Client: What surface does this minibinder cover on its target, a toxin from Streptosporangiaceae?

Target: MEVHKAALKHGIAHEDVVHATRGFLIAYPLAHEDEEGPRRELRLGPDRAGNLLETIVLYLDDGRELAIHAMPMRRKYRDLLRGGSRREHV

Starting binder: SKKSAEEILKIVKEKYPKAYKAGQNDYEDSAFFLAAFVAAMASGMSYDEAMDMAGEVMDKFDEQ

Predicted structure:
């Protein structure tokens, strides 16, 4: 996982971003209404200490994955963790 | 010649107004990053150049 400096903006360590994006519990595709540019994906996963993070990953056309946003998981994503969606793991 | 971060920021404001508004929220700024990246690519930048430019555009936007 590559980590852009923009993902470090909220004080999450580079290594914690890598940990959370690789070991995510849920990945959820974000809407792409204009269908321009790389696909965005929300990932919910633990940092190295087990604290849940929300991260945003870009899927670049050259095959690279780039983390561009990371912060402590907000409460509004709690419902996604209730096990209601299984497609994020396939 | 390649566009400056100020020129790319102007393109984002004009062409991607929803993404521009999202950038004003530190928690929703990934849409802004994507719009700046797309604008940089459309101006002829490579992927690596556009990634660097999107970061510079975001930094300049946050300074305002």
């Amino acid at each position: 996982m590559e980590v852009h400096k923009a993902a470090l903006k909220h004080g999450i360590a580079h290594e914690d971003v890598v940990h959370a994006t690789r070991g995510f519990l849920i990945a959820y595709p974000l809407a792409h209404e204009d269908e321009e540019g790389p696909r965005r994906e929300l990932r919910l996963g633990p940092d190295r200490a087990g604290n849940l993070l929300e991260t945003i990953v870009l899927y670049l056309d050259d095959g690279r994955e780039l983390a561009i946003h990371a912060m402590p998981m907000r409460r509004k994503y709690r419902d996604l963790l209730r096990g209601g969606s299984r497609r994020e793991h396939v | 010649s390649k566009k400056s971060a100020e020129e790319i920021l102007k393109i984002v404001k004009e062409k991607y107004p929803k993404a521009y508004k999202a950038g004003q929220n530190d928690y929703e700024d990934s849409a802004f990053f994507l719009a700046a990246f797309v604008a940089a690519m459309a101006s002829g930048m490579s992927y690596d150049e556009a990634m660097d430019m999107a970061g510079e555009v975001m930094d300049k936007f946050d300074e305002q």

Consultant: It covers a hydrophobic patch on the target's strands, along with a neighbouring helix and loops rich in charged residues. The structures here are modelled, and every binding effect is a prediction drawn from them, not a measurement.

Client: How does the Y27S, A31L, F33Y variant compare with the start? The binder's loop residue Tyr27 lies against target Met71 and Arg74. In its third helix, Ala31 grazes target Arg40, and Phe33 nestles among target His4, Ala6, Leu58 and Ile68.

Consultant: It falls far short in predicted affinity, with no reliable bound arrangement. Lost ring packing or a buried hydroxyl could be responsible, but the changes aren't separated.

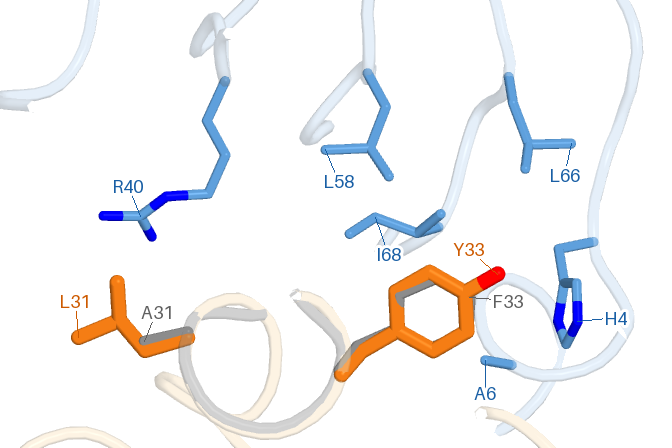
F33Y and A31L overlaid on the earlier pose near target His4, Arg40 and Ile68, with old side chains gray, new ones orange and target residues blue. In every panel, a dashed line is a polar contact in that particular model; the description keeps to bonds found in a majority of the models.

Client: Is Y27S with S30G and G55D worth it? Binder Ser30 hydrogen-bonds to target Arg40 and touches Ile56 and Ile68; Gly55, in the binder's fourth helix, skims target His4 and Lys5.

Consultant: Probably not; binding is predicted to fall sharply, and the placement is uncertain. Removing both a ring and a hydrogen bond plausibly costs too much.

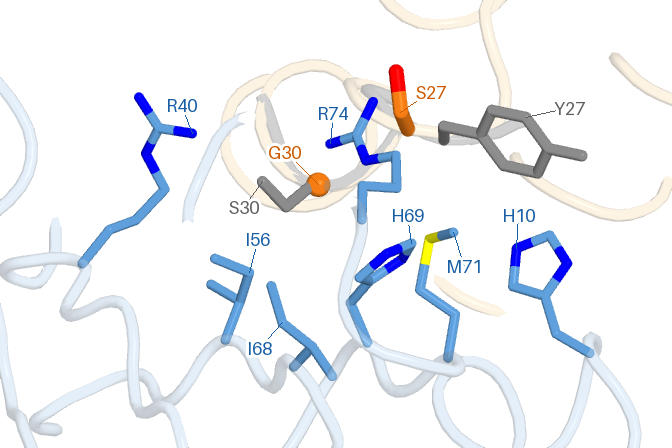
S30G and Y27S overlaid on the earlier pose, near target Arg40, Ile56, Met71 and Arg74.

Client: Say what D29L does. Asp29, in the binder's third helix, forms a salt bridge with target Lys9 and a hydrogen bond to His69.

Consultant: It greatly loosens the modelled interaction, leaving no dependable fit. Leucine can make neither polar contact, which likely explains the loss.

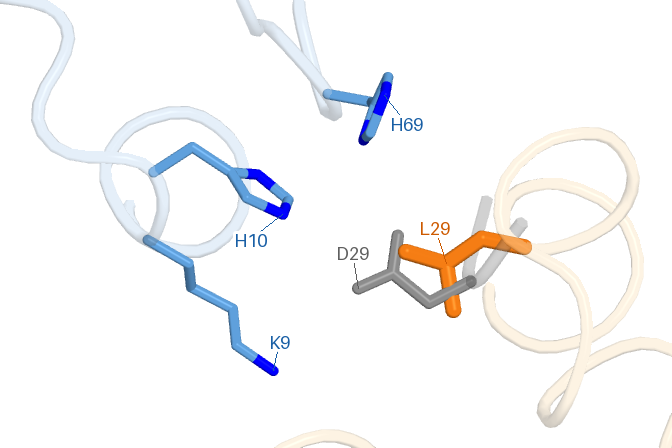
D29L beside target Lys9, His10 and His69.

Client: Is K18R, F33N, V38Y better, worse or the same? Besides replacing the binder's Phe33 ring, it alters second-helix Lys18, which brushes target Glu33, and third-helix Val38, which rests on target Glu36.

Consultant: Far worse, by prediction, with no clear docking. Small, polar asparagine seems ill suited to the hydrophobic patch, though the other changes may contribute.

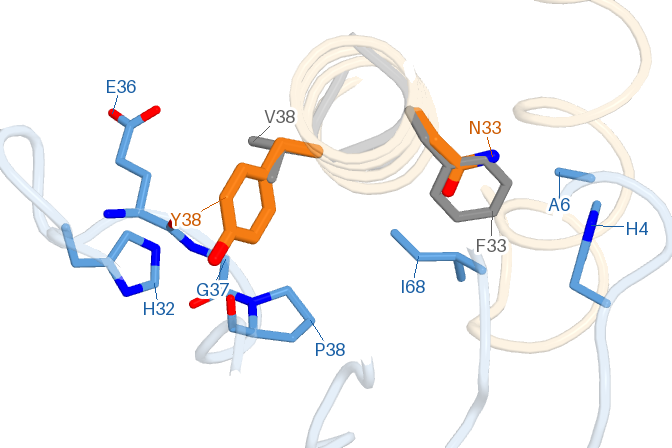
V38Y and F33N overlaid on the earlier pose, near target Ala6, Glu36 and Ile68.

Client: Suppose Y27S, F37V and G55T were present. Binder Phe37, in the third helix, leans on target Pro38. Would predicted binding be poorer?

Consultant: Yes, poorer binding is expected, and the geometry is unresolved. Two aromatic side chains shrink while a glycine gains bulk, and any of these might matter.

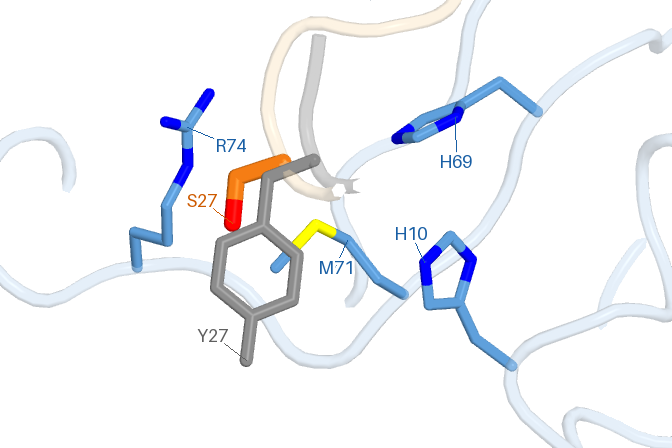
Y27S near target Met71 and Arg74.

Client: Claim: the F33W, D52S, E56V variant has higher predicted affinity than the working design. Binder Phe33 covers the hydrophobic patch; on the fourth helix, Asp52 just reaches target His4 and Glu56 pairs with target Lys5. Agree or disagree?

Consultant: Disagree; it is computed to bind far worse, without a trustworthy pose. Tryptophan may be too large, and valine cannot keep the salt bridge.

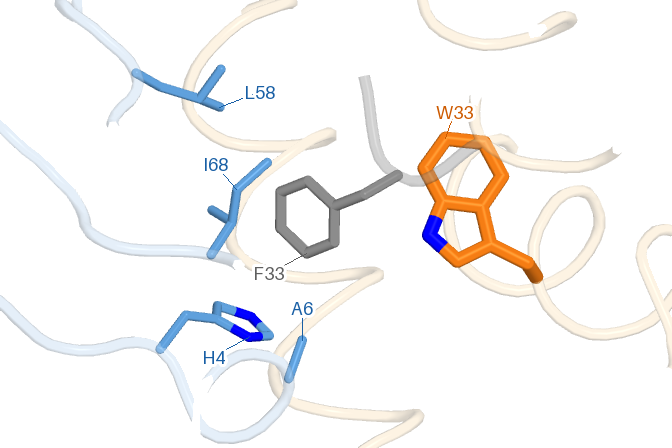
F33W overlaid on the earlier pose, among target His4, Ala6, Leu58 and Ile68.

Client: How does L34P compare with the working design? Binder Leu34 sits against target Pro38 and Arg40.

Consultant: Its predicted affinity falls short, and its contacts are uncertain. Proline lacks leucine's reach and a backbone hydrogen-bond donor, so it may both reduce packing and distort the third helix.

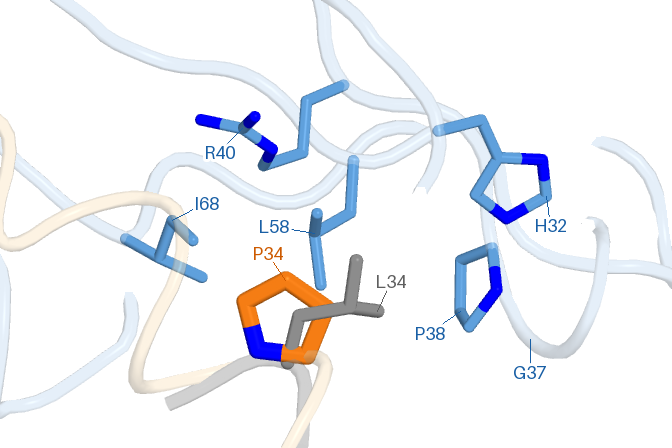
L34P near target Pro38 and Arg40.

Client: I'm thinking about G55A, where the binder passes close to target His4 and Lys5. Worth it?

Consultant: Probably not; binding is predicted to fall, with no settled placement. Even a methyl group may crowd this spot, consistent with the variants carrying aspartate or threonine there. The start remains the working design.

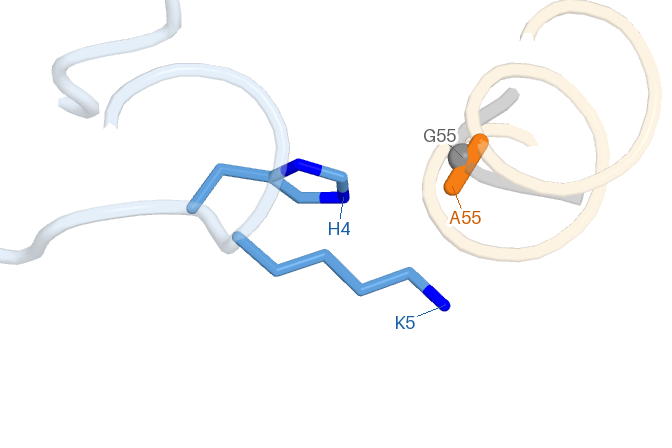
G55A beside target His4 and Lys5.

Client: Say what D26P, D29E and D52K do together. In the binder's loop, Asp26 pairs with target Lys9 and meets His10 through packing and a backbone hydrogen bond. Binder Asp29 holds target Lys9 and His69, while binder Asp52 grazes target His4.

Consultant: They greatly tighten the predicted interaction, and all three enter the working design. Binder Glu29 keeps the links to target Lys9 and His69, adds a hydrogen bond to His10, and packs against all three. Binder Pro26 rests on target Met71, while Lys52 hardly engages target His4.

Elsewhere, binder Tyr27 gains contact with target Glu54, and binder Met51 with target Leu58. Binder Glu28 loses its salt bridge to target Lys76, and binder Tyr47 a hydrogen bond to target Asp61. Glutamate's reach and proline's stiffening of the loop may both help, but neither is isolated.

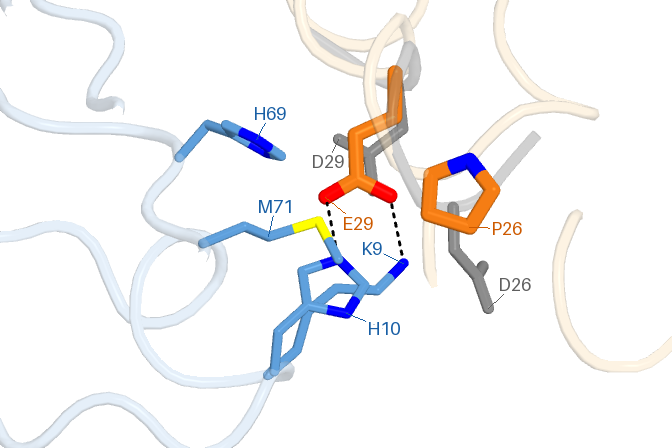
D29E and D26P with target Lys9, His10, His69 and Met71.

Client: Is S30A better, worse or the same as this working design? Binder Ser30, early in the third helix, still bonds to target Arg40 and touches Ile56.

Consultant: Much worse in the prediction, with no convincing complex. Alanine lacks only the hydroxyl, which suggests that the hydrogen bond matters.

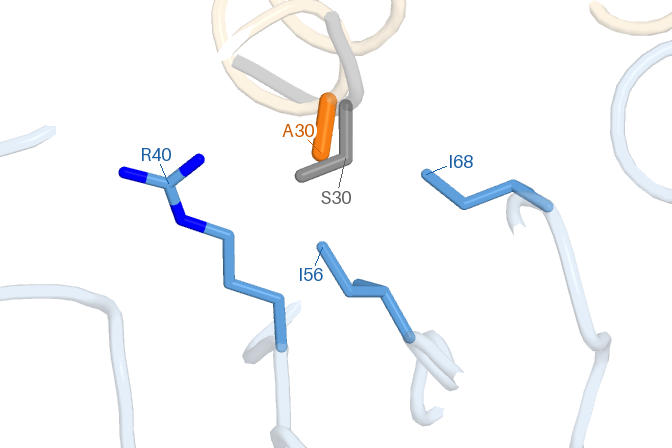
S30A near target Arg40, Ile56 and Ile68.

Client: Suppose S30E replaced that serine facing target Arg40. Would the modelled binder be poorer?

Consultant: Yes, it is expected to be far poorer. Yet binder Glu30 forms a salt bridge with target Arg40 and still touches Ile56, and binder Pro26 gains contact with target His10. Perhaps a long, charged side chain is too costly to accommodate here.

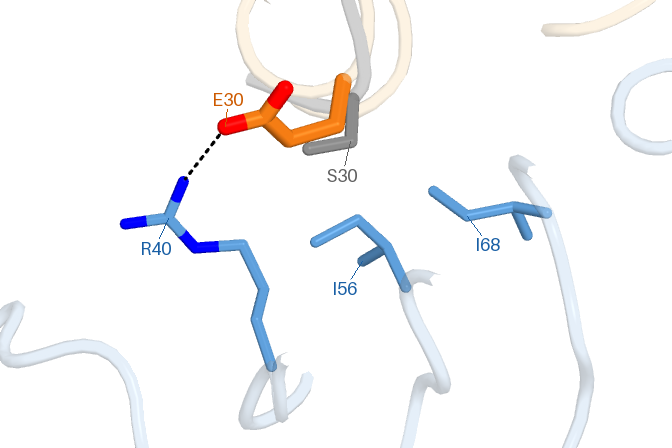
S30E near target Arg40, Ile56 and Ile68.

Client: Claim: E29L is predicted to be a better binder. It replaces the glutamate that engages target Lys9, His10 and His69. Agree or disagree?

Consultant: Disagree; modelled binding is far worse, with no credible pose. As with D29L, a hydrocarbon side chain apparently cannot satisfy this polar cluster.

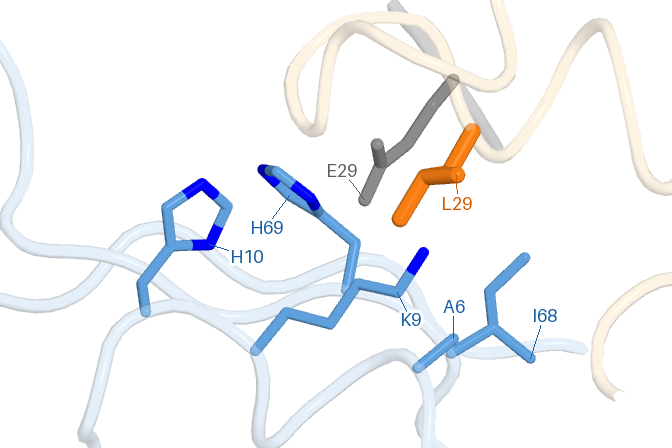
E29L among target Lys9, His10 and His69.

Client: How does F33M compare in affinity? The binder's ring contacts target His4, Ala6, Leu58 and Ile68.

Consultant: It is predicted to fall short of the working design. Methionine keeps those partners except Leu58, while binder Ser30 picks up target Ile68 and binder Met51 packs against target His4. A flexible chain probably fills the patch less well than a flat ring.

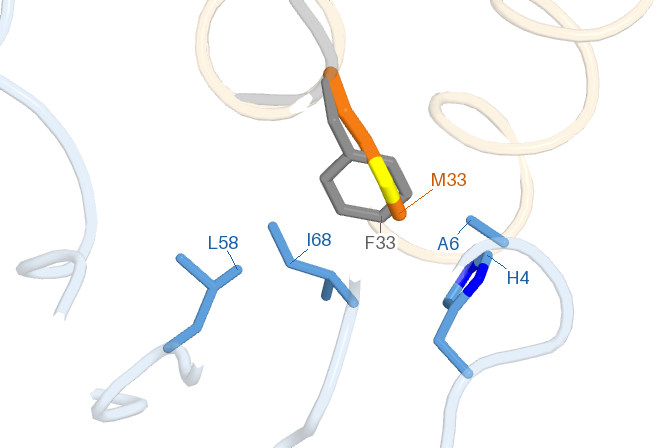
F33M among target His4, Ala6, Leu58 and Ile68.

Client: Is Y27W worth it? Binder Tyr27 now lies against target Glu54, Met71 and Arg74.

Consultant: Probably not; a drop in binding is predicted. Tryptophan retains those neighbours and adds target Pro72, so the contacts don't explain the loss.

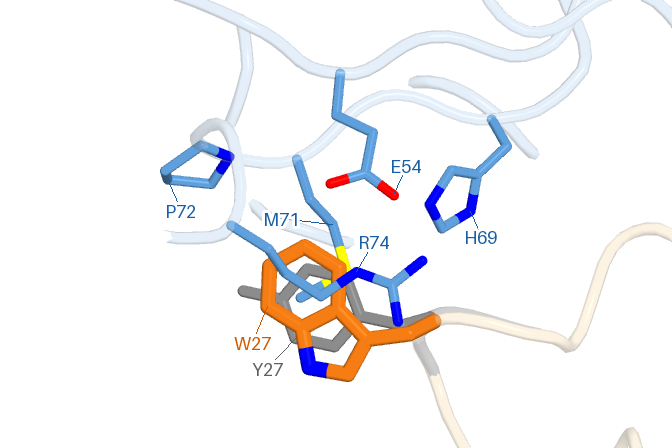
Y27W with target Glu54, Met71, Pro72 and Arg74.

Client: Say what Y27D does, replacing that same ring with an acid.

Consultant: It loosens the computed interaction severely. Binder Asp27 forms salt bridges with target Arg74 and Lys76 but gives up Glu54 and Met71. Charge pairing seems a poor substitute for tyrosine's packing.

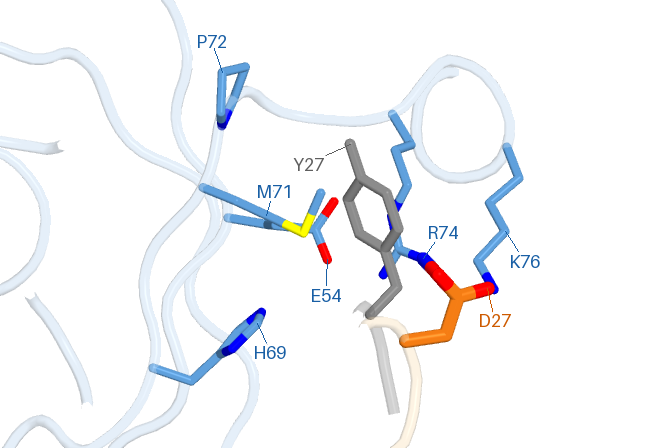
Y27D with target Glu54, Met71, Arg74 and Lys76.

Client: Is S30G alone better, worse or the same? It removes the binder side chain that meets target Arg40 and Ile56.

Consultant: Far worse, by prediction, and no placement is reliable. Glycine loses the hydroxyl and may loosen the helix. Together with alanine and glutamate, it suggests a site needing something both small and polar.

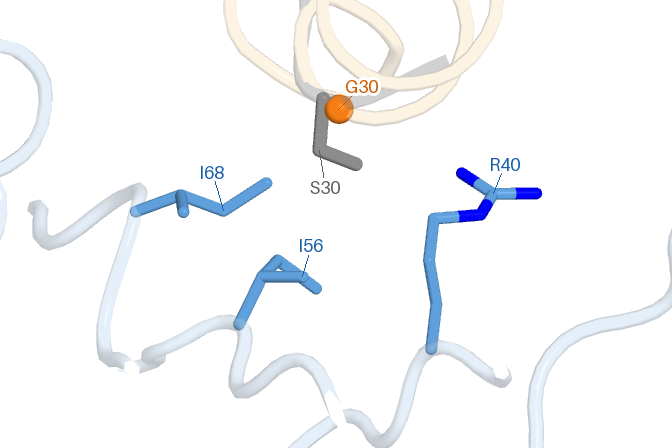
S30G overlaid on the earlier pose, near target Arg40, Ile56 and Ile68.

Client: Suppose Y16H were present. In the working design, the binder's loop residue Tyr16 rests on target Asp34. Would predicted binding be poorer?

Consultant: No, it is predicted to be better, and the change is kept. Binder His16 only brushes target Asp34, so no new contact explains the gain. A smaller ring may sit more comfortably beside that acidic loop.

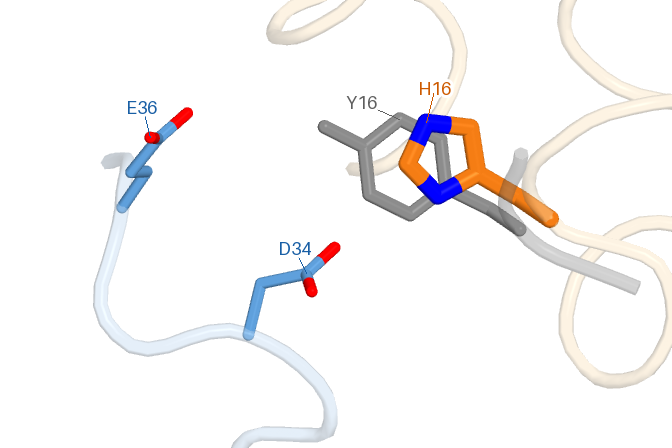
Y16H near target Asp34 and Glu36.

Client: Which design ranks highest overall?

Consultant: The one carrying Y16H, D26P, D29E and D52K. It is predicted to bind far better than the start, with a confidently modelled interface.

Its sequence: SKKSAEEILKIVKEKHPKAYKAGQNPYEESAFFLAAFVAAMASGMSYDEAMKMAGEVMDKFDEQ

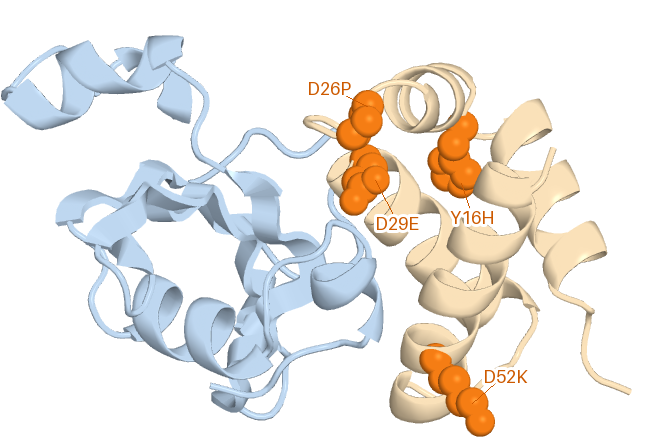
The whole final complex, with the target pale blue, the binder pale orange and side chains that differ from the start as orange spheres.

Client: So what does this target want from a binder?

Consultant: The predictions favor an interface centred on the binder's third helix and the loop before it. That means tyrosine at 27 against target Met71 and Arg74; an acid at 29, glutamate in the best design, for target Lys9, His10 and His69; serine at 30 for target Arg40; phenylalanine at 33 on the hydrophobic patch; and leucine at 34 against target Pro38. Histidine is favored over tyrosine at 16, while proline at 26 and lysine at 52 are supported only in combination with Glu29.

On the binder's fourth helix, the models place Tyr47 and Met51 against target leucines, and acids at 48, 56, 59 and 62 against target Arg64, Lys5 and Lys9, though no variant isolates their worth.

The predictions argue against leucine at 29, proline at 34, added bulk at 55, and trading a well-fitted ring or hydroxyl for a salt bridge.